# Changing a nanobody against Cas2, residue by residue

The surface this nanobody covered on the bacterial CRISPR-associated endoribonuclease Cas2 consisted mainly of a helix, a neighbouring strand and the adjoining loops. All structures and binding effects were computed, not measured.

Target sequence: MGKENLHVVCYDVVDDRRRQRVADVLKDFGARVQKSVFECVLDATRRRRLENRLSRLIDKNTDSILIYALCAACVDRKSSLGLAQTGMPESVKIL

Starting nanobody: QVQLQESGGGTVQPGGSLKLSCSAAPEFDLGFYAMGWFRQAPGQEREFVAGISSIDDETYYADSVKGRFTISRDNAMNAVYLQMNSVKAEDTAVYYCAASPRLFFNDKLSSYAYWGQGTQVTVSS

The two are predicted to dock like this:
């Protein structure tokens, strides 16, 4: 098992069809935590695979994807406010 | 927060060469990010110099440095470099390394979330 990090993926995709495809790809890698935000636990290999799949889907002139890799200390500092979420983030791929 | 560390600044004669380095702690993998070099001369706004994408290492240059400067990445060393050749007086500035979480390259200051403290380059005439 390579070193895995929590990756926060945020997207702003203009076209409805492309936006659905982006979400579908992200479901293969992690969990939706907000309408356009996924949390994905990834090692370097799977991070590159995710990047390659997303880059083929979006229009770089109109769409935006942000990916933040969080170290363990940064994960410890995560906070949540409010009660309603679209999907529950969980670290499910341990071993 | 993440600290990017620039080094290699100094004084260089016009027409000379200088190589800047940008590194980070191992827990901040620069290979995950699009990287950029920016510069700021006294009394001027910070401007884009060169960039390198995270996905395919495609490189980008401001017109003023094209053909003279080369950006490169070494993921094994967790470092990004700016090779400055044929330097001119107008290249005198503080040079900043920056990292962007954007999937694709962008030359706008607002696209970069992480910044170094800067290294001074002085081209003496």
């Amino acid at each position: 098992m390579g070193k895995e990090n929590l990756h926060v993926v945020c997207y702003d995709v203009v076209d409805d069809r492309r936006r659905q495809r982006v979400a579908d790809v992200l479901k293969d890698f992690g969990a939706r935590v907000q309408k356009s935000v996924f949390e994905c636990v990834l090692d370097a290999t799977r991070r590159r695979r995710l990047e390659n799949r997303l880059s083929r889907l979006i229009d770089k002139n109109t769409d935006s994807i942000l990916i933040y890799a969080l170290c363990a200390a940064c994960v410890d500092r995560k906070s949540s406010l409010g009660l309603a979420q679209t999907g529950m983030p969980e670290s499910v791929k341990i071993l | 927060q993440v600290q990017l560390q620039e080094s290699g600044g100094g004084t260089v004669q016009p027409g000379g060469s200088l190589k800047l380095s940008c590194s980070a702690a191992p827990e901040f993998d620069l290979g995950f990010y699009a990287m950029g070099w920016f510069r700021q001369a006294p009394g001027q706004e910070r401007e884009f110099v060169a960039g390198i994408s995270s996905i395919d290492d495609e490189t980008y240059y401001a017109d003023s440095v094209k053909g003279r400067f080369t950006i490169s990445r070494d993921n094994a060393m967790n470092a990004v470099y700016l090779q400055m050749n044929s330097v001119k007086a107008e290249d005198t500035a503080v040079y900043y390394c920056a990292a962007s979480p954007r999937l694709f390259f962008n030359d706008k200051l607002s696209s970069y979330a992480y910044w170094g403290q800067g290294t001074q380059v002085t081209v003496s005439s």

Numbering is sequential along each chain, not by an antibody scheme. The binder's CDR3 ran along target strand S64 to A69 and reached the helix around E51 and S55, while CDR1 sat near target R47, A69 and C71. Each variant was made from, and compared with, the best design so far, called the parent. All changes were in the binder.

## P101M

The binder carrying P101M was predicted to fall far short of the parent. In CDR3, P101 had rested against target L66 and Y68 and shared a backbone hydrogen bond with I67. Methionine gave no reliable pose, perhaps because the proline ring had shaped the loop for that pairing.

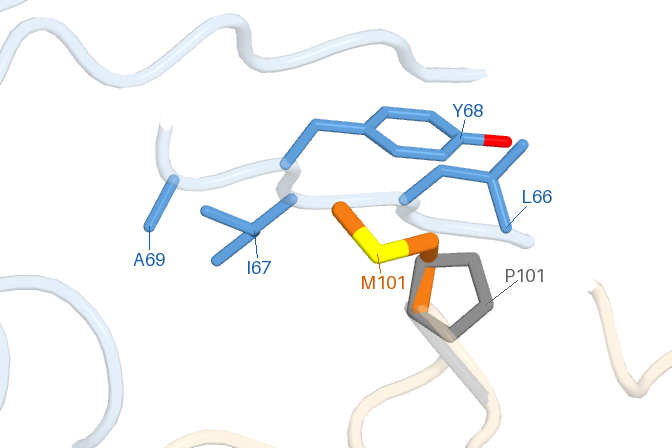
P101M, laid onto the parent's pose by target L66 to A69, with the old side chain gray, the new one orange and target residues blue. These views use one predicted model apiece and draw its polar contacts as dashes; the discussion ignores those that don't recur across predictions.

## F32V

F32V yielded a binder expected to grip far less firmly. The CDR1 phenylalanine had nestled among target H7, A44, R47 and A69, its backbone hydrogen-bonded to R47. The variant could not be placed confidently, and valine was probably too short to fill that space.

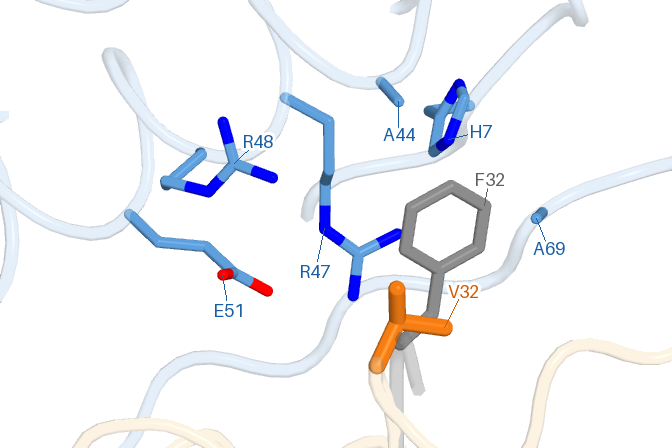
F32V among target H7, A44, R47 and A69.

## G31F and P101I

G31F with P101I seemed to hurt badly in the predictions. G31 in CDR1 had only grazed target R48, whereas P101 had lain against the strand. No dependable complex emerged. Losing proline could have been enough, so the effect of G31F remained unknown.

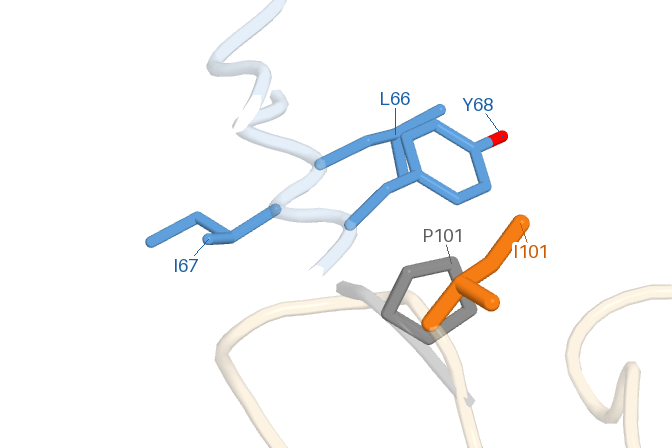
P101I beside target L66, I67 and Y68.

## Y33W and F104H

With Y33W and F104H, the modelled binder held the target more firmly, and it became the parent. In CDR1, W33 traded tyrosine's hydrogen bond to the target A69 backbone for packing against Y68 and A69. In CDR3, H104 kept phenylalanine's contacts with target I58 and K60 but lost S55. Binder S54 also gained a hydrogen bond to target E51. The broad indole plausibly covered the strand better, although neither change was tested alone.

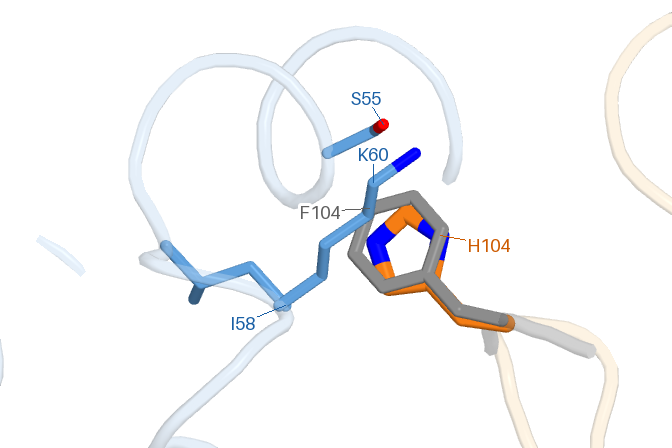
F104H beside target S55, I58 and K60.

## E27D and S54V

In predicted binding, the variant with E27D and S54V was severely impaired. E27 in CDR1 had touched target C71, while S54 in CDR2 had hydrogen-bonded to target E51 and, through backbone, to R48. Valine lacks serine's hydroxyl, but without a trustworthy pose the loss could not be assigned to either change.

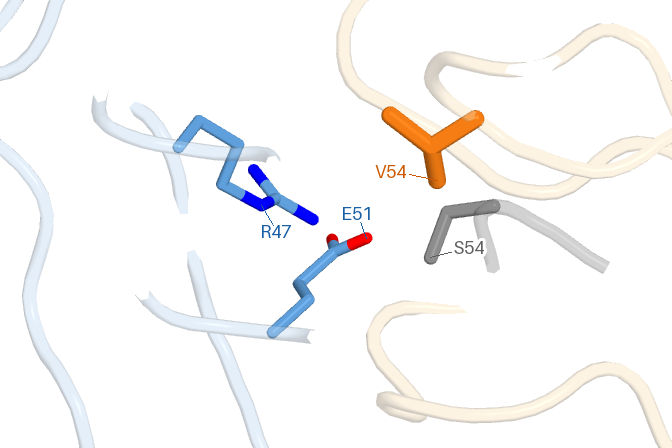
S54V near target R47 and E51.

## E27D and Y112F

Introduced together, E27D and Y112F improved the computed affinity, and both were carried forward. The shorter D27 still leaned on target C71, and CDR3 position 112 had no lasting target contact with either side chain. The contacts did not explain the gain.

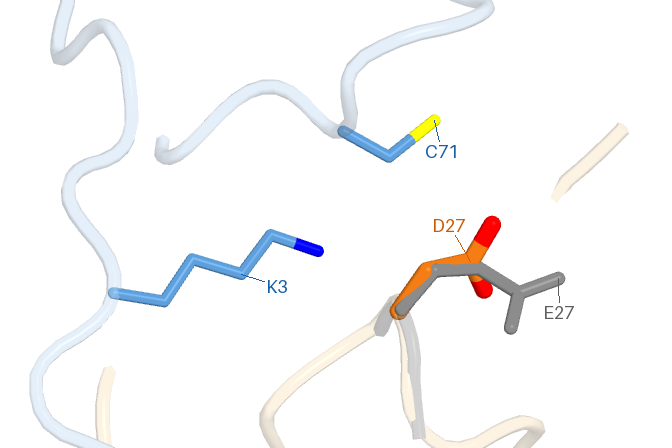
E27D near target K3 and C71.

## G31W and H104K

Carrying G31W and H104K, the binder greatly underperformed the parent in predicted binding. In that parent, G31 had no consistent contact, while H104 lay against target I58, K60 and, once again, S55. The variant found no convincing pose. Tryptophan may have crowded CDR1, or flexible, charged lysine may have been a poor substitute for a ring near target K60.

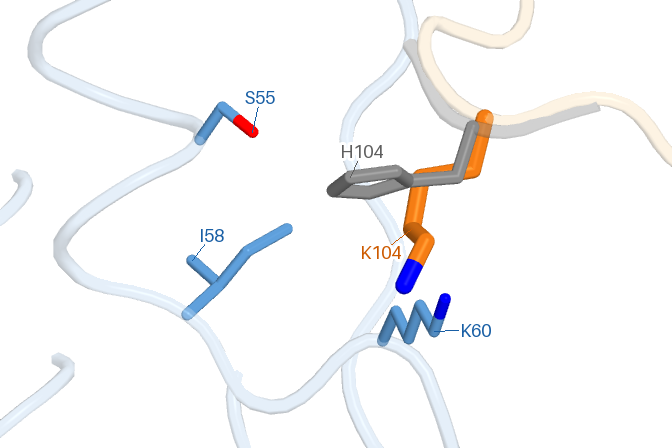
H104K, laid onto the parent's pose by target S55, I58 and K60.

## F32V and P101L

F32V plus P101L yielded a much weaker predicted grip, with no reliable placement. The pair removed both the aromatic ring beside target H7 and R47 and the proline beside L66 and Y68. F32V alone had already been very costly, so leucine's share was unclear.

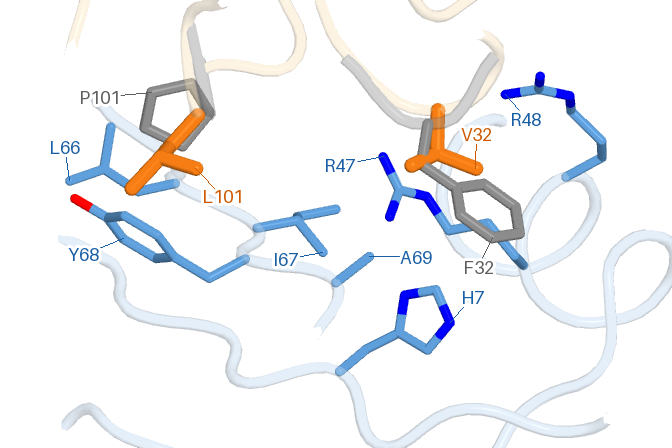
P101L and F32V, laid onto the parent's pose by target H7, R47 and L66 to A69.

## L103M

The L103M change seemed to hurt computed binding. Like leucine, methionine at this CDR3 position touched target E51, L54, S55 and I65 and made the backbone hydrogen bond with I65. It also reached I67, but binder H104 lost contact with target I58. Branched leucine may have fitted between helix and strand without disturbing its neighbour, so an added contact need not mean a better fit.

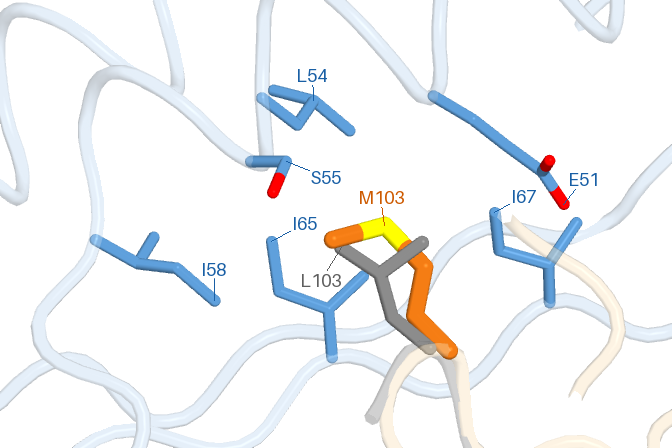
L103M among target E51, L54, S55, I58, I65 and I67.

## P101G

With P101G, the binder was predicted to hold the target far less firmly, and its position became uncertain. Glycine could in principle still hydrogen-bond to target I67, but it offered no side chain to L66 and Y68 and probably loosened the loop.

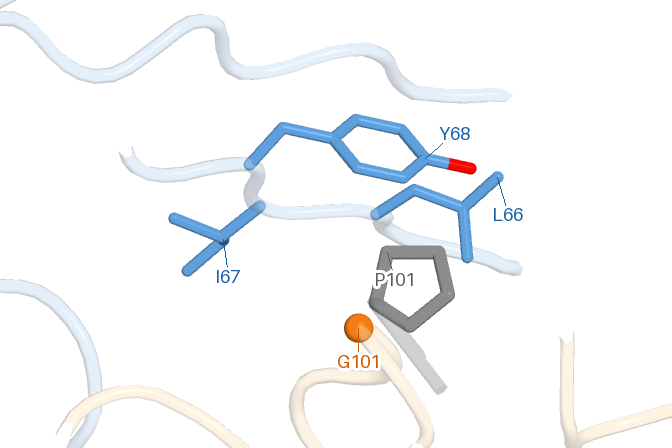
P101G beside target L66, I67 and Y68.

## S54V

Binding-wise, the S54V variant was predicted to be improved, and it became the parent. S54 had by then only skimmed target R47, R48 and E51, so there was apparently little hydrogen bonding to lose. Valine settled against E51, perhaps on the nonpolar part of its side chain.

Only Y112F separated this design from the poorly ranked variant with E27D and S54V. Background evidently mattered, although the contacts did not reveal how position 112 exerted its effect.

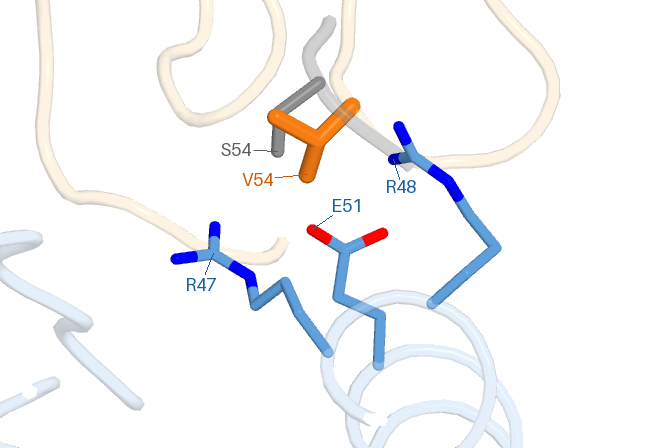
S54V beside target R47, R48 and E51.

## P101T

Introduced into the new parent, P101T severely compromised the expected affinity. No credible pose replaced proline's fit against target L66 to Y68. Threonine is similar in size, which suggested that the ring's shape and rigidity mattered more than its volume.

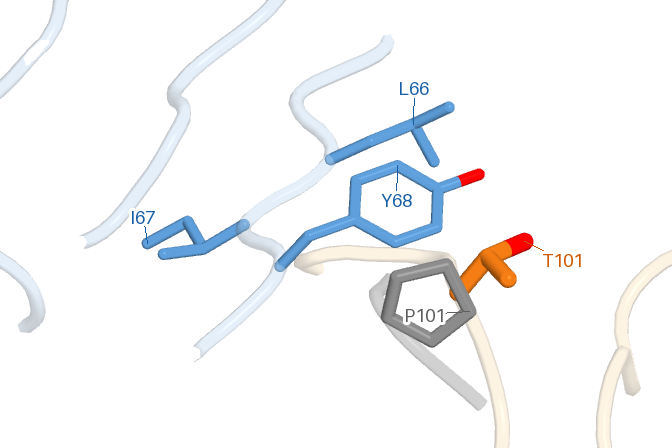
P101T, laid onto the parent's pose by target L66, I67 and Y68.

## G31F and V54A

The binder carrying G31F and V54A trailed the parent by a wide margin in predicted binding and could not be placed reliably. G31 had just brushed target R48, and V54 had pressed on E51. Added bulk near the helix, reduced packing from alanine, or both could have been responsible.

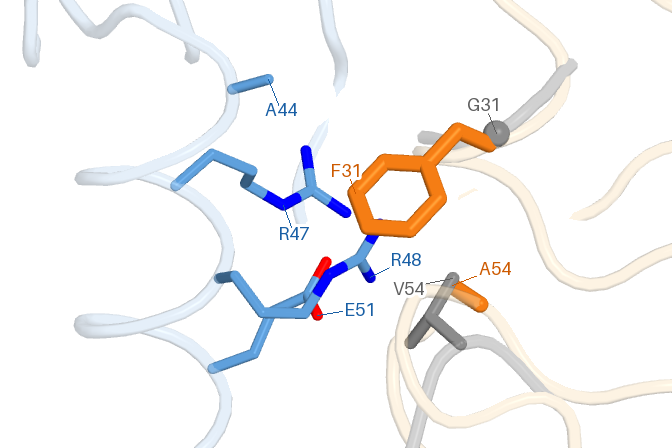
G31F and V54A, laid onto the parent's pose by target A44, R47, R48 and E51.

## D27E and W33Y

D27E and W33Y yielded a binder modelled to grip far less firmly. Both restored starting residues. E27 scarcely reached target C71, and Y33 recovered its hydrogen bond to the target A69 backbone but gave up tryptophan's packing on Y68 and A69. This fitted the idea that covering the strand was worth more than that bond, though the changes were not separated.

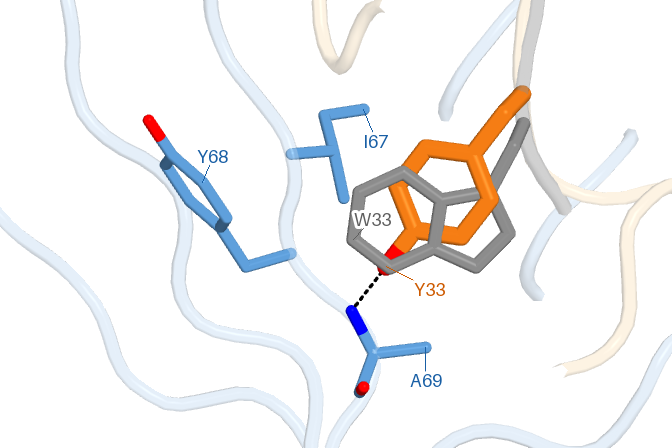
W33Y beside target I67, Y68 and A69.

## F32Q

The F32Q change seemed to do great harm to predicted binding and left no well-defined complex. Glutamine is longer than the valine tried earlier, but polar and flexible. Together, the results suggested that the space among target H7, A44, R47 and A69 favored a large, flat, nonpolar group.

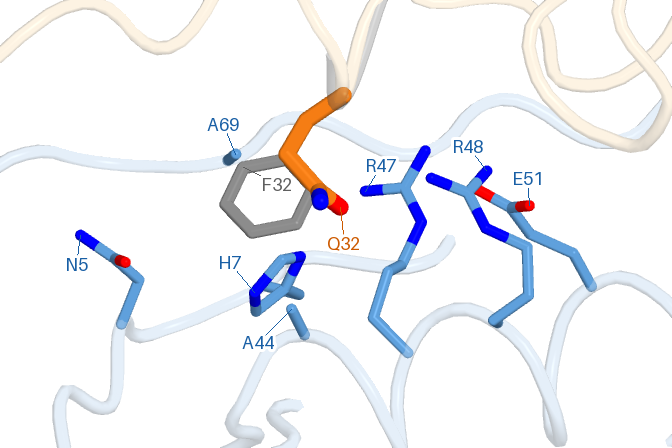
F32Q, laid onto the parent's pose by target H7, A44, R47 and A69.

## P101R and R102Q

With P101R and R102Q, the computed hold on the target was far weaker, and the pose was unresolved. Both CDR3 residues had touched target L66, with P101 also engaging I67 and Y68. Because losing proline alone had been so damaging, this said little about R102Q.

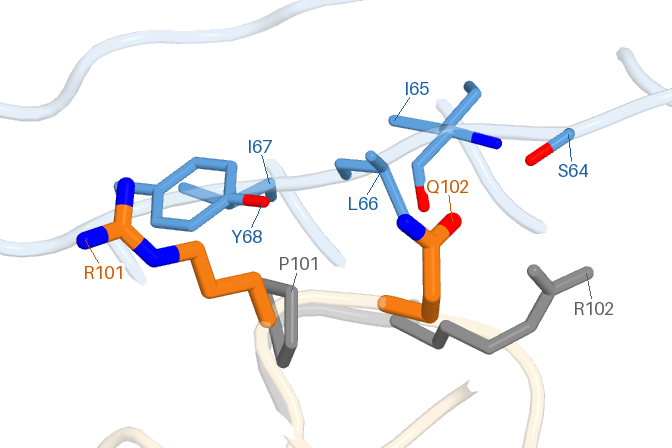
P101R and R102Q, laid onto the parent's pose along target S64 to Y68.

## D27Y

In modelled binding, the D27Y variant was heavily impaired. Aspartate had sat against target C71, whereas tyrosine gave no dependable pose. The ring may have been too bulky, or the negative charge may have mattered, but that contact alone did not explain so large a loss.

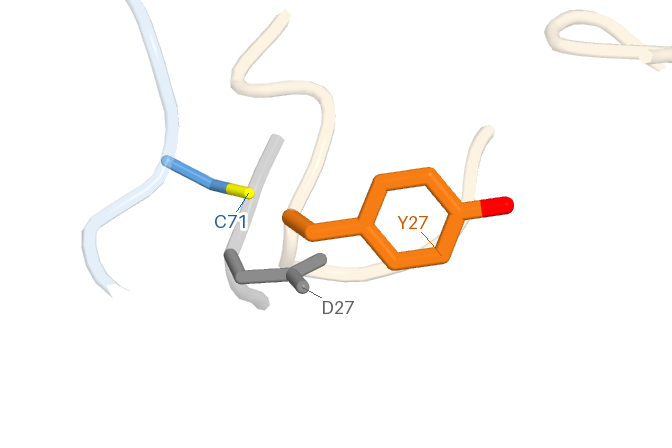
D27Y beside target C71.

## I55Y and P101L

Introducing I55Y and P101L sharply reduced the predicted affinity. I55 in CDR2 had rested on target E51, and P101 on the strand. The variant had no clear placement. The missing proline was the likelier cause, leaving tyrosine's effect open.

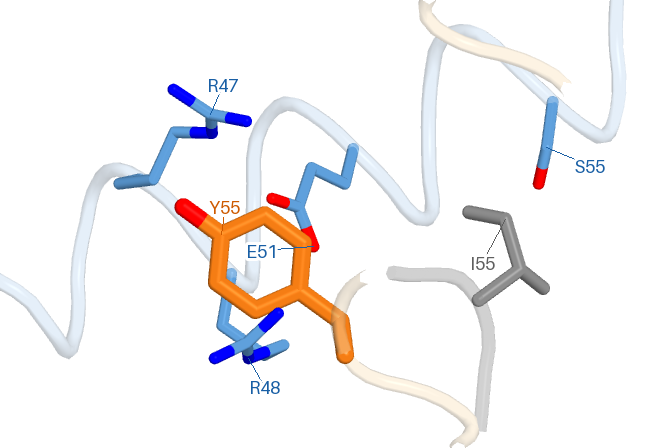
I55Y, laid onto the parent's pose by target R47, R48, E51 and S55.

## P101Q

The binder carrying P101Q was predicted to bind far worse than the parent, again without a secure pose. Glutamine presumably reproduced neither proline's compact fit against target L66 and Y68 nor the backbone restraint beside I67.

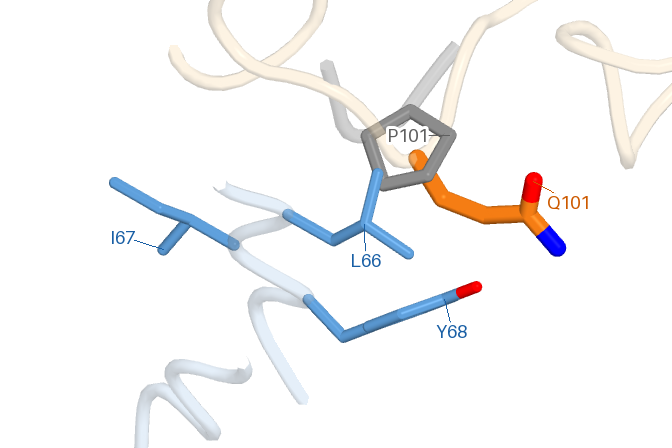
P101Q, laid onto the parent's pose by target L66, I67 and Y68.

## The resulting design and what Cas2 favored

The best design was the variant made with S54V alone, which carried E27D, Y33W, S54V, F104H and Y112F relative to the start. It was predicted to bind far better than the starting nanobody. Its interface was modelled with confidence and also included a hydrogen bond from framework Q1 to target R77.

Final sequence: QVQLQESGGGTVQPGGSLKLSCSAAPDFDLGFWAMGWFRQAPGQEREFVAGISVIDDETYYADSVKGRFTISRDNAMNAVYLQMNSVKAEDTAVYYCAASPRLHFNDKLSSFAYWGQGTQVTVSS

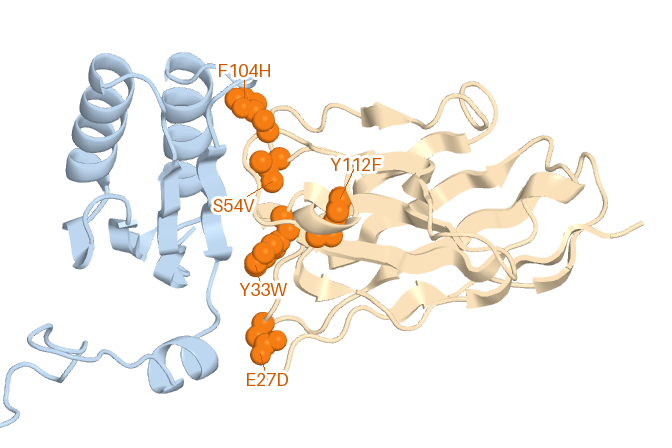
The whole final complex, with the target pale blue, the binder pale orange and side chains that differ from the start as orange spheres.

The predictions favored a CDR3 whose backbone paired with target I65 and I67, with proline at binder position 101 and leucine, rather than methionine, at 103. They also favored aromatic F32, bridging the target's helix and strands. Around that core, the preferred binder had tryptophan at 33 over target Y68 and A69, aspartate at 27 by C71, aliphatic side chains at 54 and 55 against E51, and histidine at 104 by I58 and K60. D27, W33, H104 and F112 arrived in pairs, and V54 helped only with F112 present, so they are best treated as a set.

The predictions argued most strongly against replacing P101, putting a smaller or polar residue at 32, or placing tyrosine at 27. Large aromatics at binder position 31 also appeared only in much poorer variants, but always alongside another change, so that warning is less certain.